How a nanobody's side chains suit a mixed greasy and acidic protein surface

The surface covered by this binder has two characters. Part of it is greasy, built from leucine, isoleucine, valine and tryptophan side chains. Around and between these lie several acidic residues, with an occasional lysine nearby. It belongs to a DUF3846 domain-containing protein from Faecalibacillus, and the sequence shown may be one domain of it. The binder is a nanobody, a single antibody domain that reaches its target mainly through three loops, CDR1, CDR2 and CDR3, with some help from the framework between them.

The binding outcomes described here are purely computational. The structures are computed models too; nothing was measured in a laboratory, and whether any of these designs really binds is unknown.

Target sequence: MKILIKHPETKPEELEILKLDLQNLSALLECWDIEVIKRPPFDELDIIILADGDGKLRDKQYNFEMWHGGIDKTVLVGTVLFVGINKQDQWIGLSNEQINFVKESFK
Starting nanobody sequence: QVQLQESGGGLVQPGGSLRLSCAASGSISGYDNVGWYRQAPGKQREPVAISIDGTYALYAEPVKGRFTISRDNAQNKVYLQMNSLKPEDTAVYYCWLRNHRRGEESWGQGTQVTVSS

Structure prediction before any mutation:
């Protein structure tokens, strides 16, 4: 399945993986405690963000921020993954439309 | 933060099953991640099964297909169903809860699982 990986100071990159399991995700995110972020604009397109749940406590490098309207924003640090989600809340690969949306968001 | 008490550990022969239970002192609905870690003698504590955001479960490769994590928010409990147990599963098993929004986590005291013929 295809997902997107984004490191600090880089653009999102396509990554082909066999499965979304604890070992693979922990290696990519460099953590055991994975946090799911479901916030606009990505969650409106069935895209979730996976991040290090302790990244701020570990002083990981600033990556990007998302605005949710008004004063509400989410700041992400360290490496993150963009993954698709289906109606059954299962994590799946990204469609080409979802990939294009994420890449355009960081153009 | 809640206090956690594990139960259901013990001695079992290879191929057997155990169900670990983790009872919380209060509501667990605010904890977005719950999990089970284990520590074998002379080894570091390692994740076994983690339920993420209440909807997705991740498993360590050695236990995949044999172990199942679940949570019951109404009863404030977390479970680990362990099937087809192997001697390599011998460890102290710890229940873990994480609330990312509050920056809180809780660990249980551990329950011993011994798989031996």
């Amino acid at each position: 399945m295809k997902i997107l990986i984004k490191h600090p100071e880089t653009k999102p990159e396509e990554l082909e993986i066999l499965k979304l399991d604890l070992q693979n995700l922990s290696a990519l995110l460099e953590c055991w405690d994975i946090e799911v972020i479901k916030r606009p604009p990505f969650d409106e397109l069935d895209i979730i963000i996976l991040a290090d749940g302790d990244g701020k406590l570990r002083d990981k490098q600033y990556n990007f921020e998302m605005w949710h309207g008004g004063i509400d924003k989410t700041v992400l640090v360290g490496t993150v993954l963009f993954v698709g989600i289906n109606k059954q809340d299962q994590w799946i690969g990204l469609s080409n439309e979802q990939i294009n949306f994420v890449k355009e968001s960081f153009k | 933060q809640v206090q956690l008490q594990e139960s259901g550990g013990g001695l079992v022969q290879p191929g057997g099953s155990l169900r670990l239970s983790c009872a919380a002192s209060g509501s667990i609905s605010g904890y977005d991640n719950v999990g089970w870690y284990r520590q074998a003698p002379g080894k570091q504590r390692e994740p076994v099964a983690i339920s993420i955001d209440g909807t997705y479960a991740l498993y360590a490769e050695p236990v995949k297909g044999r172990f199942t994590i679940s949570r019951d928010n109404a009863q404030n409990k977390v479970y680990l169903q362990m099937n087809s147990l192997k001697p390599e599963d011998t460890a102290v098993y710890y229940c873990w809860l994480r609330n990312h929004r509050r920056g809180e986590e809780s660990w249980g005291q551990g329950t011993q699982v011994t798989v031996s013929s």

Residues are numbered sequentially along each chain, not by an antibody scheme.

In the starting model, target Leu22, Leu25 and Asp54 lie in helices, target Ile34, Glu35, Val36, Asp89 and Trp91 in strands, and target Trp32, Asp33 and Gly53 in loops. Binder CDR2 covered much of the greasy part: Ile52 met target Ile34 and Trp91, and Leu58 met target Leu22 and Leu25. CDR3 faced the acidic part, where Arg98 formed salt bridges with target Asp33 and Asp54. Asn33 in CDR1 hydrogen-bonded to target Asp33 and to the backbone of target Ile34. Each candidate below carried one edit and was compared with the parent sequence, meaning the best design up to that point.

The first candidate changed His100 to Arg in CDR3. In the parent sequence, His100 hydrogen-bonded to target Asp33 and lay against target Asp33, Glu35 and Gly53. The edit was disfavored by the calculation, so the parent sequence stayed as it was. Arg100 still touched target Glu35 and Gly53 but lost the hydrogen bond to target Asp33, and no salt bridge appeared in its place. Elsewhere, Asp53 of the binder lost its salt bridge with target Lys38. A likely reason is that the longer side chain gave up a specific polar contact without gaining a charge pair.

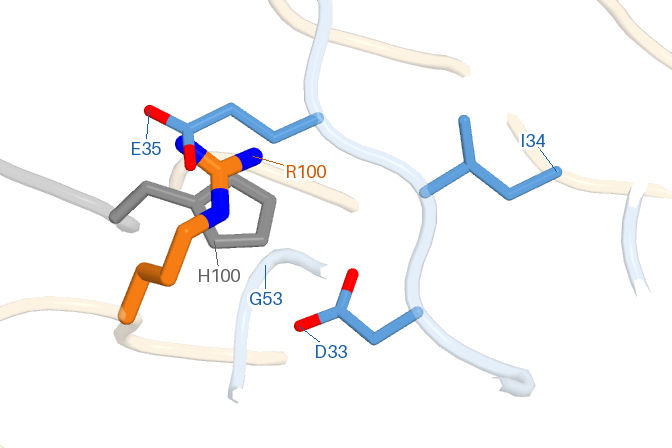
Close-up of His100 to Arg, with the old side chain in gray, the new one in orange, and target Asp33, Ile34, Glu35 and Gly53 in blue. Here and below, any dashes link polar atoms that lie close in one sampled model; the description keeps to bonds found in a majority of the models.

The next candidate changed Trp96 to Arg, also in CDR3. Trp96 had rested against target Asp33, a large aromatic ring beside an acidic residue. This candidate was a better predicted binder than the parent sequence and replaced it. Arg96 formed a salt bridge with target Asp54, while binder Tyr37 and Arg45 gained contact with target Trp32. The salt bridge between binder Asp53 and target Lys38 was absent here too, evidently without spoiling the result. The probable benefit is charge: a positive side chain suits an acidic neighborhood better than a neutral ring does.

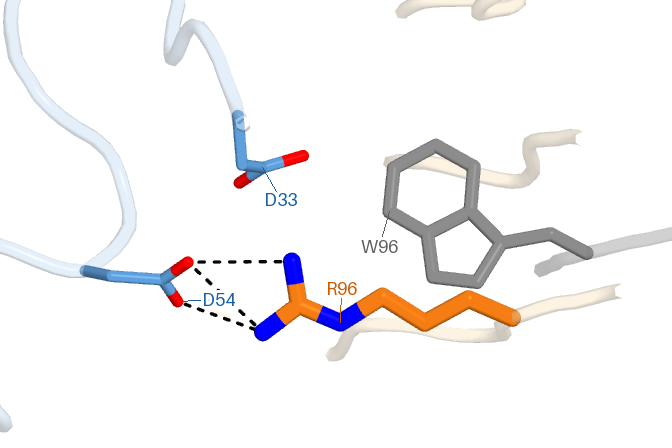
Close-up of Trp96 to Arg, with target Asp33 and Asp54 shown.

With Arg96 now in the parent sequence, a candidate changed it to Lys, which keeps the positive charge on a different side chain. Arg96 had been paired with target Asp54. The Lys version underperformed in silico and was set aside. Lys96 made a salt bridge with target Asp33 instead, and the hydrogen bonds from Asn33 and His100 to that same target residue disappeared, as did one from Arg98 to the backbone of target Gly53. Charge alone therefore seems not to be enough; the new pairing may have come at the expense of neighboring polar contacts.

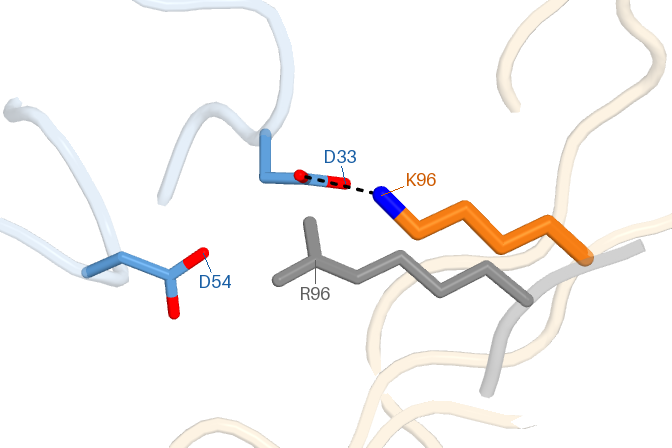
Close-up of Arg96 to Lys, with target Asp33 and Asp54 shown.

The following candidate lay in CDR2, where Thr55 was changed to Arg. Thr55 is small and only grazed target Asp89. The edit was predicted to be beneficial, and Arg55 entered the parent sequence. It formed a salt bridge with target Asp89, and Tyr37 gained a hydrogen bond to the backbone of target Trp32. The simplest inference is that a long, positively charged side chain could use an acidic residue that threonine had left almost untouched.

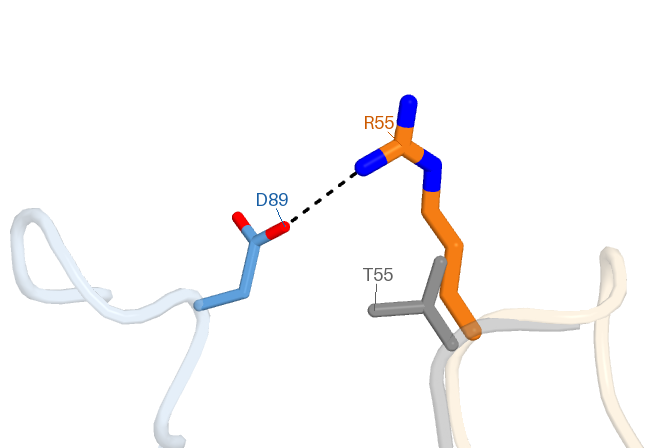
Close-up of Thr55 to Arg, with target Asp89 shown.

His100 to Arg was then tried in this newer parent sequence, where His100 still hydrogen-bonded to target Asp33 and lay against target Glu35 and Gly53. The candidate was a far poorer predicted binder, and the parent sequence was kept. This time Arg100 did form a salt bridge, with target Glu35, yet the hydrogen bond to target Asp33 was gone and Arg98 lost contact with target Leu57. A new charge pair evidently did not make up for what the histidine had supplied, perhaps because the larger side chain fits less well there.

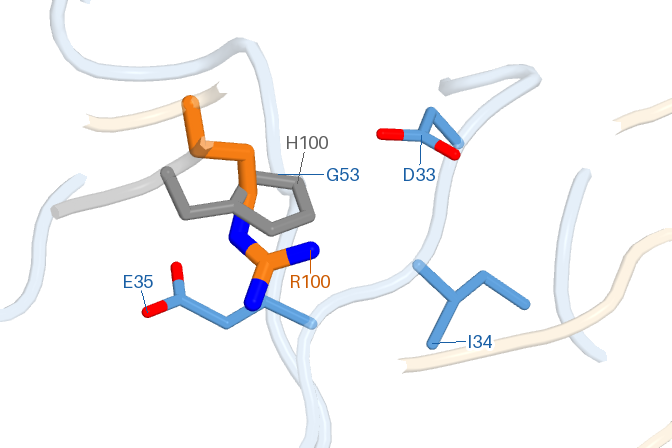
Close-up of His100 to Arg in the newer parent sequence, with target Asp33, Ile34, Glu35 and Gly53 shown.

Another candidate changed Ile52 to Leu in CDR2, a swap between two greasy side chains of equal size but different branching. Ile52 sat against target Ile34 and Val36. The calculation disfavored the edit by a wide margin, and isoleucine stayed. Leu52 kept both contacts and added target Trp91, so its own contacts do not explain the drop. Tyr37 lost its hydrogen bond to the backbone of target Trp32, and Arg98 lost target Leu57. A difference in side-chain shape is a possible cause, but no more than that.

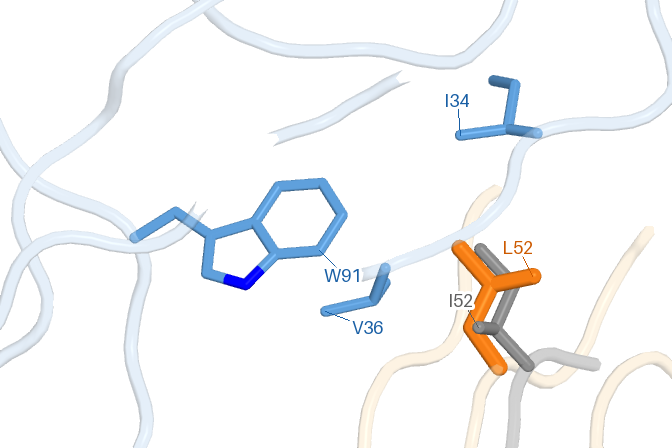
Close-up of Ile52 to Leu, with target Ile34, Val36 and Trp91 shown.

Position 96 came up again with Arg96 to Asn, which replaces a long charged side chain with a short neutral one. The arginine was still paired with target Asp54. The Asn version was a poorer predicted binder, so Arg96 remained. Asn96 made no steady contact with the target, and Arg98 lost its hydrogen bond to the backbone of target Gly53. The likely reason is the missing charge, together with shorter reach.

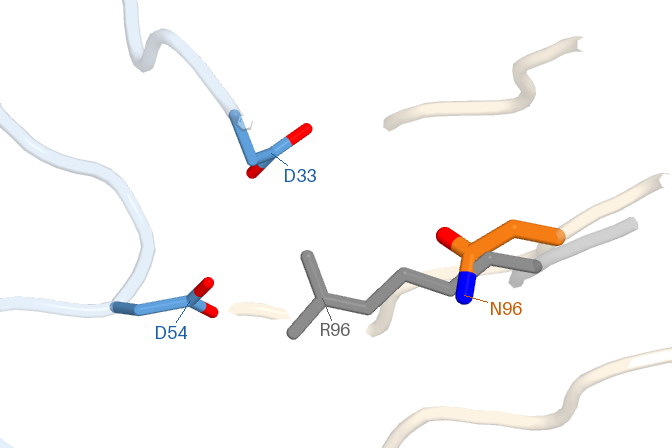
Close-up of Arg96 to Asn, with target Asp33 and Asp54 shown.

The nearby arginine at 98 was edited next, Arg98 to Tyr. Arg98 had a salt bridge with target Asp54, a hydrogen bond to the backbone of target Gly53, and contact with target Leu57. The candidate underperformed heavily in silico and was not carried forward. Tyr98 lay against target Asp33 and Asp54 and hydrogen-bonded to target Asp54, but the salt bridge and the contacts with target Gly53 and Leu57 were gone. An uncharged ring probably could not replace a positive charge beside this acidic residue.

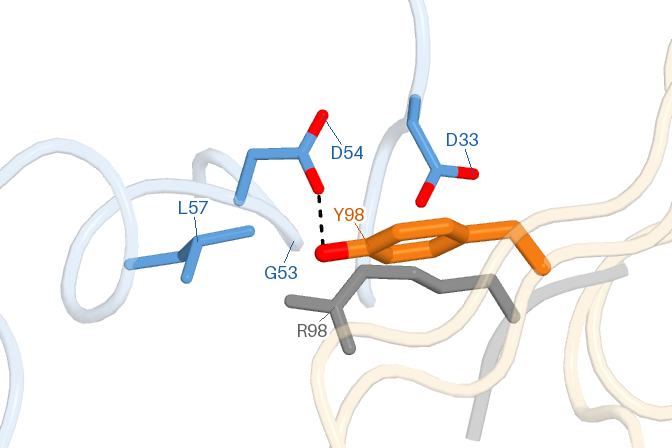
Close-up of Arg98 to Tyr, with target Asp33, Gly53, Asp54 and Leu57 shown.

Back in CDR2, a candidate changed Ile50 to Leu. Ile50 touched target Leu22 and nothing else on the target. The edit was favored by the calculation, and Leu50 joined the parent sequence. It kept target Leu22 and also reached target Asp33 and Ile34. The broader contact is a plausible reason, since leucine has the same size as isoleucine but a different shape.

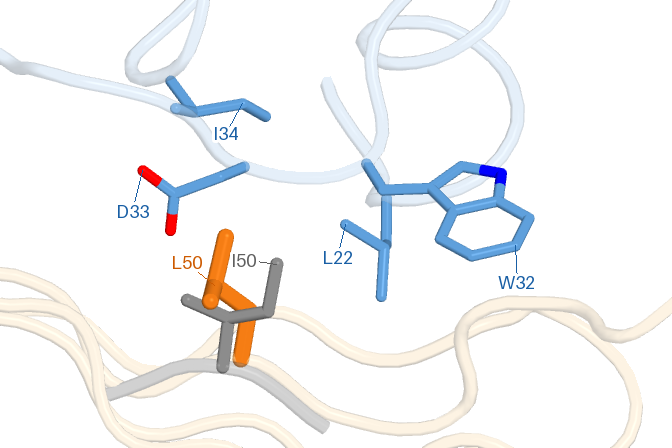
Close-up of Ile50 to Leu, with target Leu22, Trp32, Asp33 and Ile34 shown.

Leu58 to Phe followed, also in CDR2. Leu58 nestled against target Leu22 and Trp91. The phenylalanine version was predicted to be deleterious, and leucine was retained. Phe58 touched more target residues, namely Leu22, Gln23, Ser26 and Trp32, but no longer Trp91. Around it, Pro47 lost target Leu22, Arg45 lost target Trp32, and Tyr37 lost its hydrogen bond to the backbone of target Trp32. The larger ring may have crowded its neighbors, so that its added contacts were paid for elsewhere.

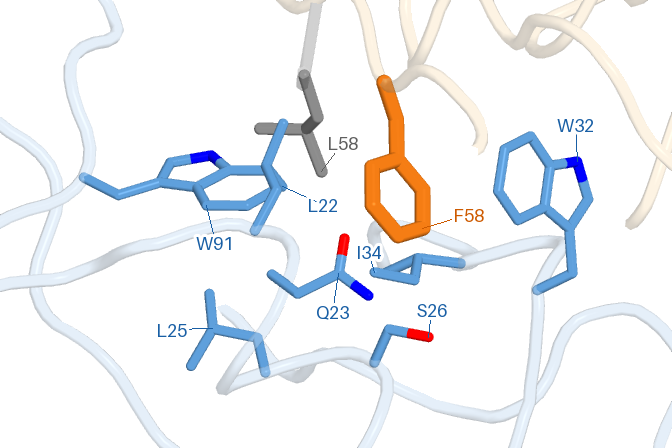
Close-up of Leu58 to Phe, with target Leu22, Gln23, Leu25, Ser26, Trp32, Ile34 and Trp91 shown.

In CDR1, a candidate changed Asn33 to Lys. Asn33 hydrogen-bonded both to target Asp33 and to the backbone of target Ile34. The edit brought a large predicted loss, and the parent sequence did not change. Lys33 still lay against target Asp33, but the model showed neither a salt bridge from it nor either of the old hydrogen bonds. A positive charge near an acidic residue would seem attractive on paper; here the compact, polar asparagine appears to suit the site better.

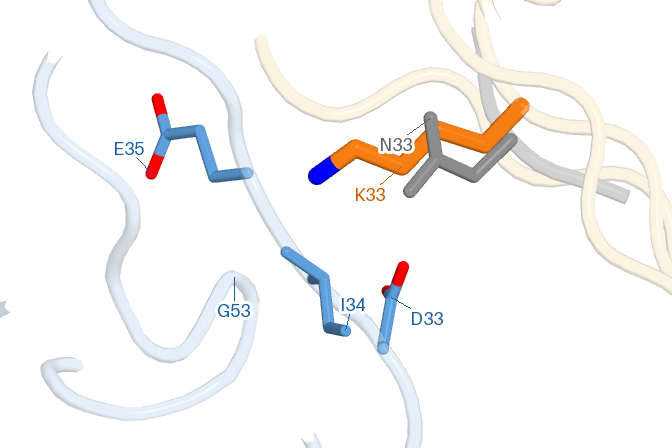
Close-up of Asn33 to Lys, with target Asp33, Ile34, Glu35 and Gly53 shown.

The following candidate changed Tyr59 to His. Tyr59, in CDR2, met the target through a hydrogen bond between its backbone and that of target Leu22, not through its side chain. The edit was predicted to be neutral, and the tyrosine was kept. His59 only skimmed target Asp21 and Leu22, and the backbone hydrogen bond was no longer seen. Since the original side chain made no listed contact with the target, its identity may matter little. Tyr56 also lost a hydrogen bond to target Asp89 in this model, a caution against resting too much on that single bond.

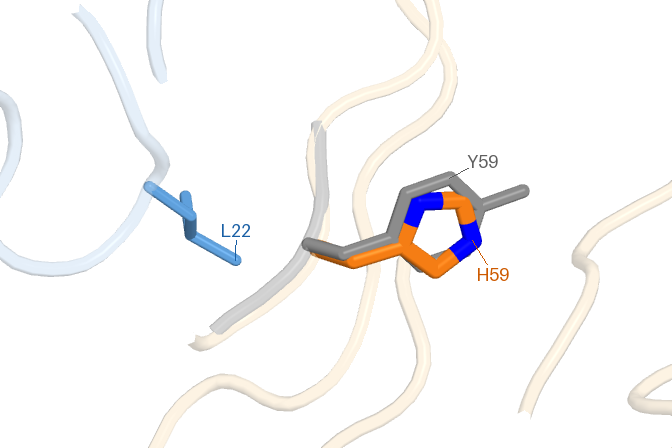
Close-up of Tyr59 to His, with target Leu22 shown.

Tyr56 itself was then changed to Leu. This CDR2 tyrosine lay against target Val36, Asp89 and Trp91, and its side chain hydrogen-bonded to target Lys38 and Asp89. The leucine candidate was a far poorer predicted binder, leaving the parent sequence in place. Leu56 kept only target Trp91, and His100 lost a hydrogen bond to the backbone of target Gly53. Leucine has neither an aromatic ring nor a polar group, so it probably could not serve greasy and polar neighbors at once.

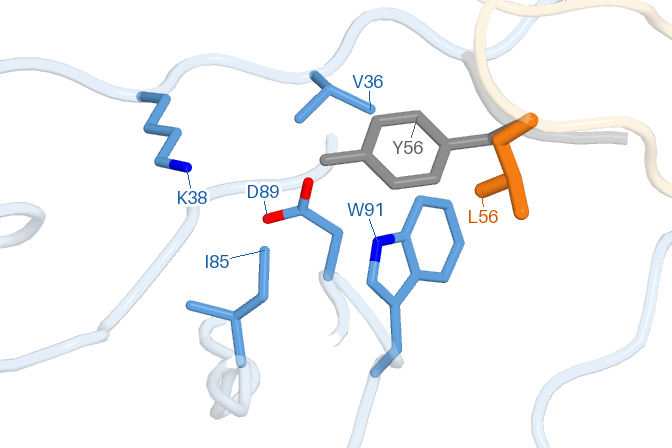
Close-up of Tyr56 to Leu, with target Val36, Lys38, Ile85, Asp89 and Trp91 shown.

Ile52 was revisited with a change to Gln, a polar side chain in place of a greasy one. The isoleucine touched target Ile34 and Val36. The calculation strongly disfavored the edit, and Ile52 stayed. Gln52 kept contact with target Val36 and gained a hydrogen bond to the backbone of target Ile34, while Asn33 and Leu50 both lost packing against target Asp33. A polar group placed among greasy side chains is a likely cost, and one hydrogen bond did not appear to repay it.

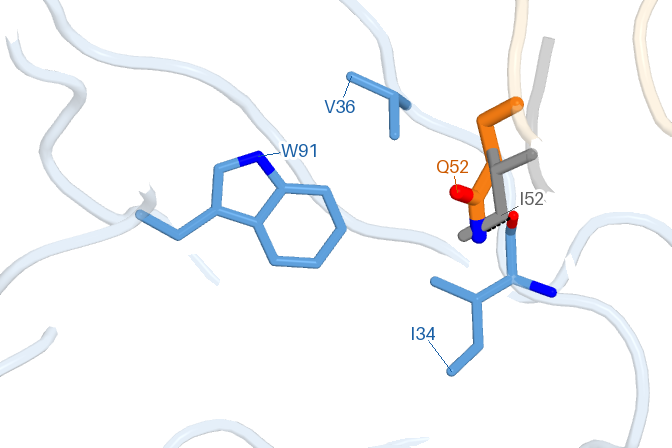
Close-up of Ile52 to Gln, with target Ile34, Val36 and Trp91 shown.

A further candidate changed Arg96 to Tyr, removing the salt bridge partner of target Asp54. It underperformed by a wide margin in silico, and the arginine was kept. Tyr96 rested against target Asp33, and Glu105 of the binder now sat close to target Asp54, two negative charges near each other. As with the other replacements lacking a charge at this position, the lost positive charge is the probable reason.

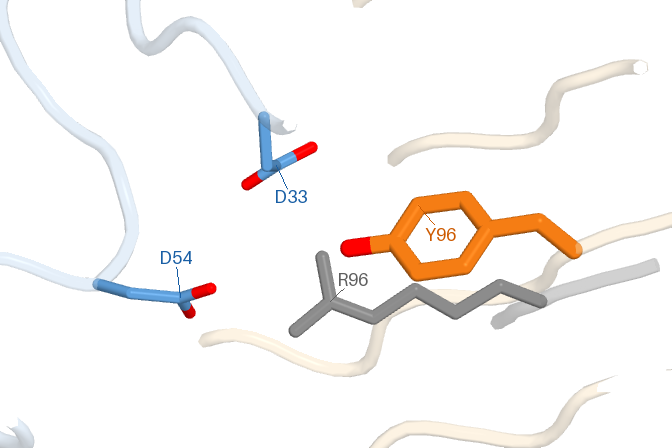
Close-up of Arg96 to Tyr, with target Asp33 and Asp54 shown.

Tyr56 to Met placed a long, flexible, greasy side chain where the tyrosine had combined ring contacts with hydrogen bonds to target Lys38 and Asp89. The result was a far poorer predicted binder, and the parent sequence held. Met56 touched only target Trp91. Ile52 gained contact with that same tryptophan, but this did not rescue the design. Length without an aromatic ring or a hydrogen-bonding hydroxyl seems insufficient.

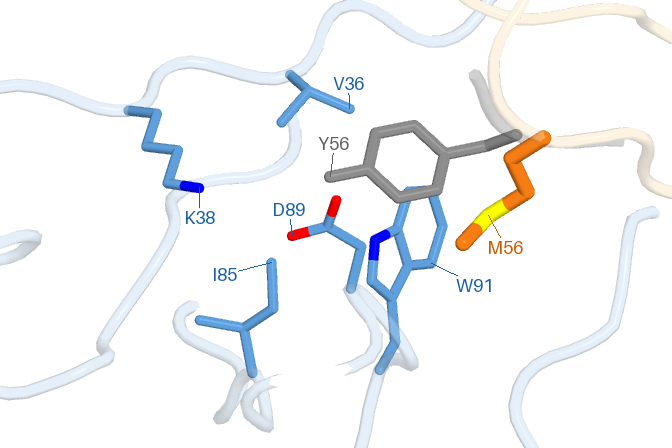
Close-up of Tyr56 to Met, with target Val36, Lys38, Ile85, Asp89 and Trp91 shown.

In CDR3, Arg102 was changed to Leu. Arg102 made no steady contact with the target. The candidate came out about level with the parent sequence, which was therefore retained. Leu102 made no steady contact either, and no other contact changed. The position seems to lie outside the working interface, which would explain why losing a charge there had so little effect.

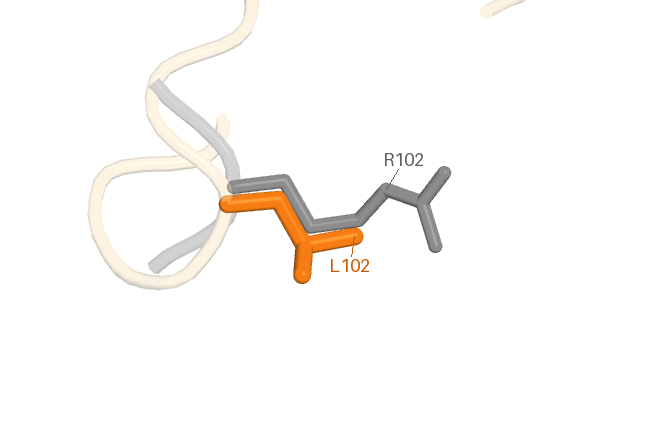
Close-up of Arg102 to Leu, where no target residue is close enough to be drawn.

Position 56 returned with Tyr56 to Val, a smaller side chain than either leucine or methionine. The tyrosine had the same contacts as before. The edit was predicted to be deleterious, though by less than the leucine and methionine versions, and it was not adopted. Val56 kept only target Trp91, and Pro47 lost target Leu22. The loss of the ring and hydroxyl fits all three results, but the contacts do not explain why valine was the mildest of them.

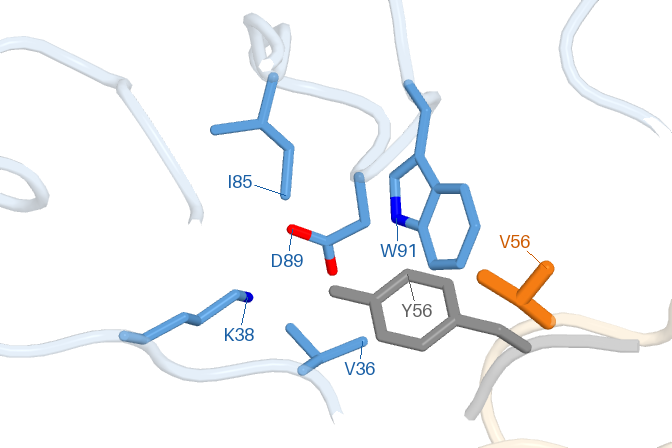
Close-up of Tyr56 to Val, with target Val36, Lys38, Ile85, Asp89 and Trp91 shown.

The next candidate changed Leu50 to Arg. Leu50 lay against target Leu22, Asp33 and Ile34. The calculation disfavored the edit strongly, and Leu50 remained. The model did not settle on a dependable placement for this candidate, so its contacts cannot be read. A long charged side chain among greasy residues is a reasonable suspect, even with target Asp33 nearby.

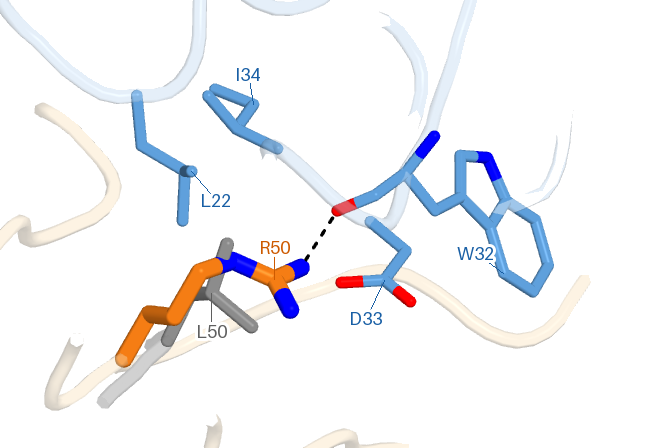
Close-up of Leu50 to Arg, with target Leu22, Trp32, Asp33 and Ile34 shown.

No later candidate displaced the parent sequence formed when Leu50 was adopted, so it is the best design overall. It differs from the start by three edits, Trp96 to Arg, Thr55 to Arg and Ile50 to Leu, and is a far better predicted binder than the starting nanobody.

Final nanobody sequence: QVQLQESGGGLVQPGGSLRLSCAASGSISGYDNVGWYRQAPGKQREPVALSIDGRYALYAEPVKGRFTISRDNAQNKVYLQMNSLKPEDTAVYYCRLRNHRRGEESWGQGTQVTVSS

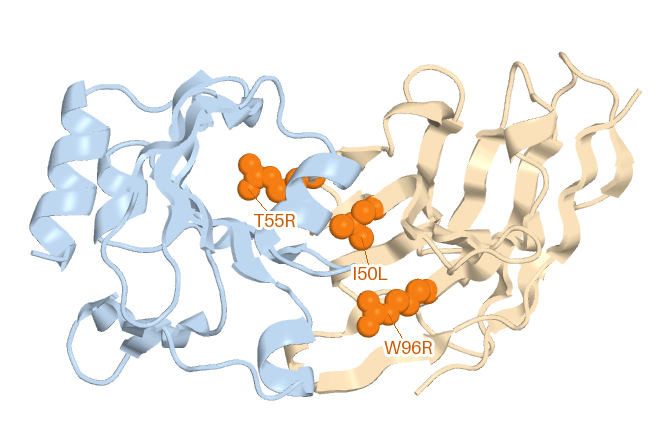
The whole final complex, with the target in pale blue, the binder in pale orange, and the side chains that differ from the start as orange spheres.

What this target wants, as far as the predictions go, is positive charge in a few exact places and well-shaped greasy side chains between them. They favor arginine at binder positions 96 and 98, near target Asp54, and at 55, near target Asp89. At 96, lysine, asparagine, tyrosine and tryptophan all ranked below arginine; positions 98 and 55 rest on one comparison each.

More positive charge is not always better. The predictions favor histidine over arginine at 100, in two different parent sequences, and asparagine over lysine at 33. Both of the favored side chains are polar, more compact than their replacements, and hydrogen-bonded to target Asp33.

In the greasy part, the predictions favor leucine at 50, isoleucine at 52 and leucine at 58, facing target residues such as Leu22, Ile34, Val36 and Trp91. Shape seems to matter as well as greasiness: leucine was preferred at 50 but isoleucine at 52. Arginine at 50, glutamine at 52 and the bulkier phenylalanine at 58 are best avoided. Position 56 calls for tyrosine, which offers both a ring and a hydroxyl; leucine, methionine and valine all fell short.

Positions 59 and 102 look tolerant, on the evidence of one edit each. The framework residues Tyr37, Arg45, Pro47 and Trp107 all touch target Trp32 in the final model, but none was edited, so their importance remains open. A final lesson is that counting contacts can mislead: several candidates gained a contact or even a salt bridge and were still predicted to be worse, so an edit is best judged by the whole interface and not by its new side chain alone.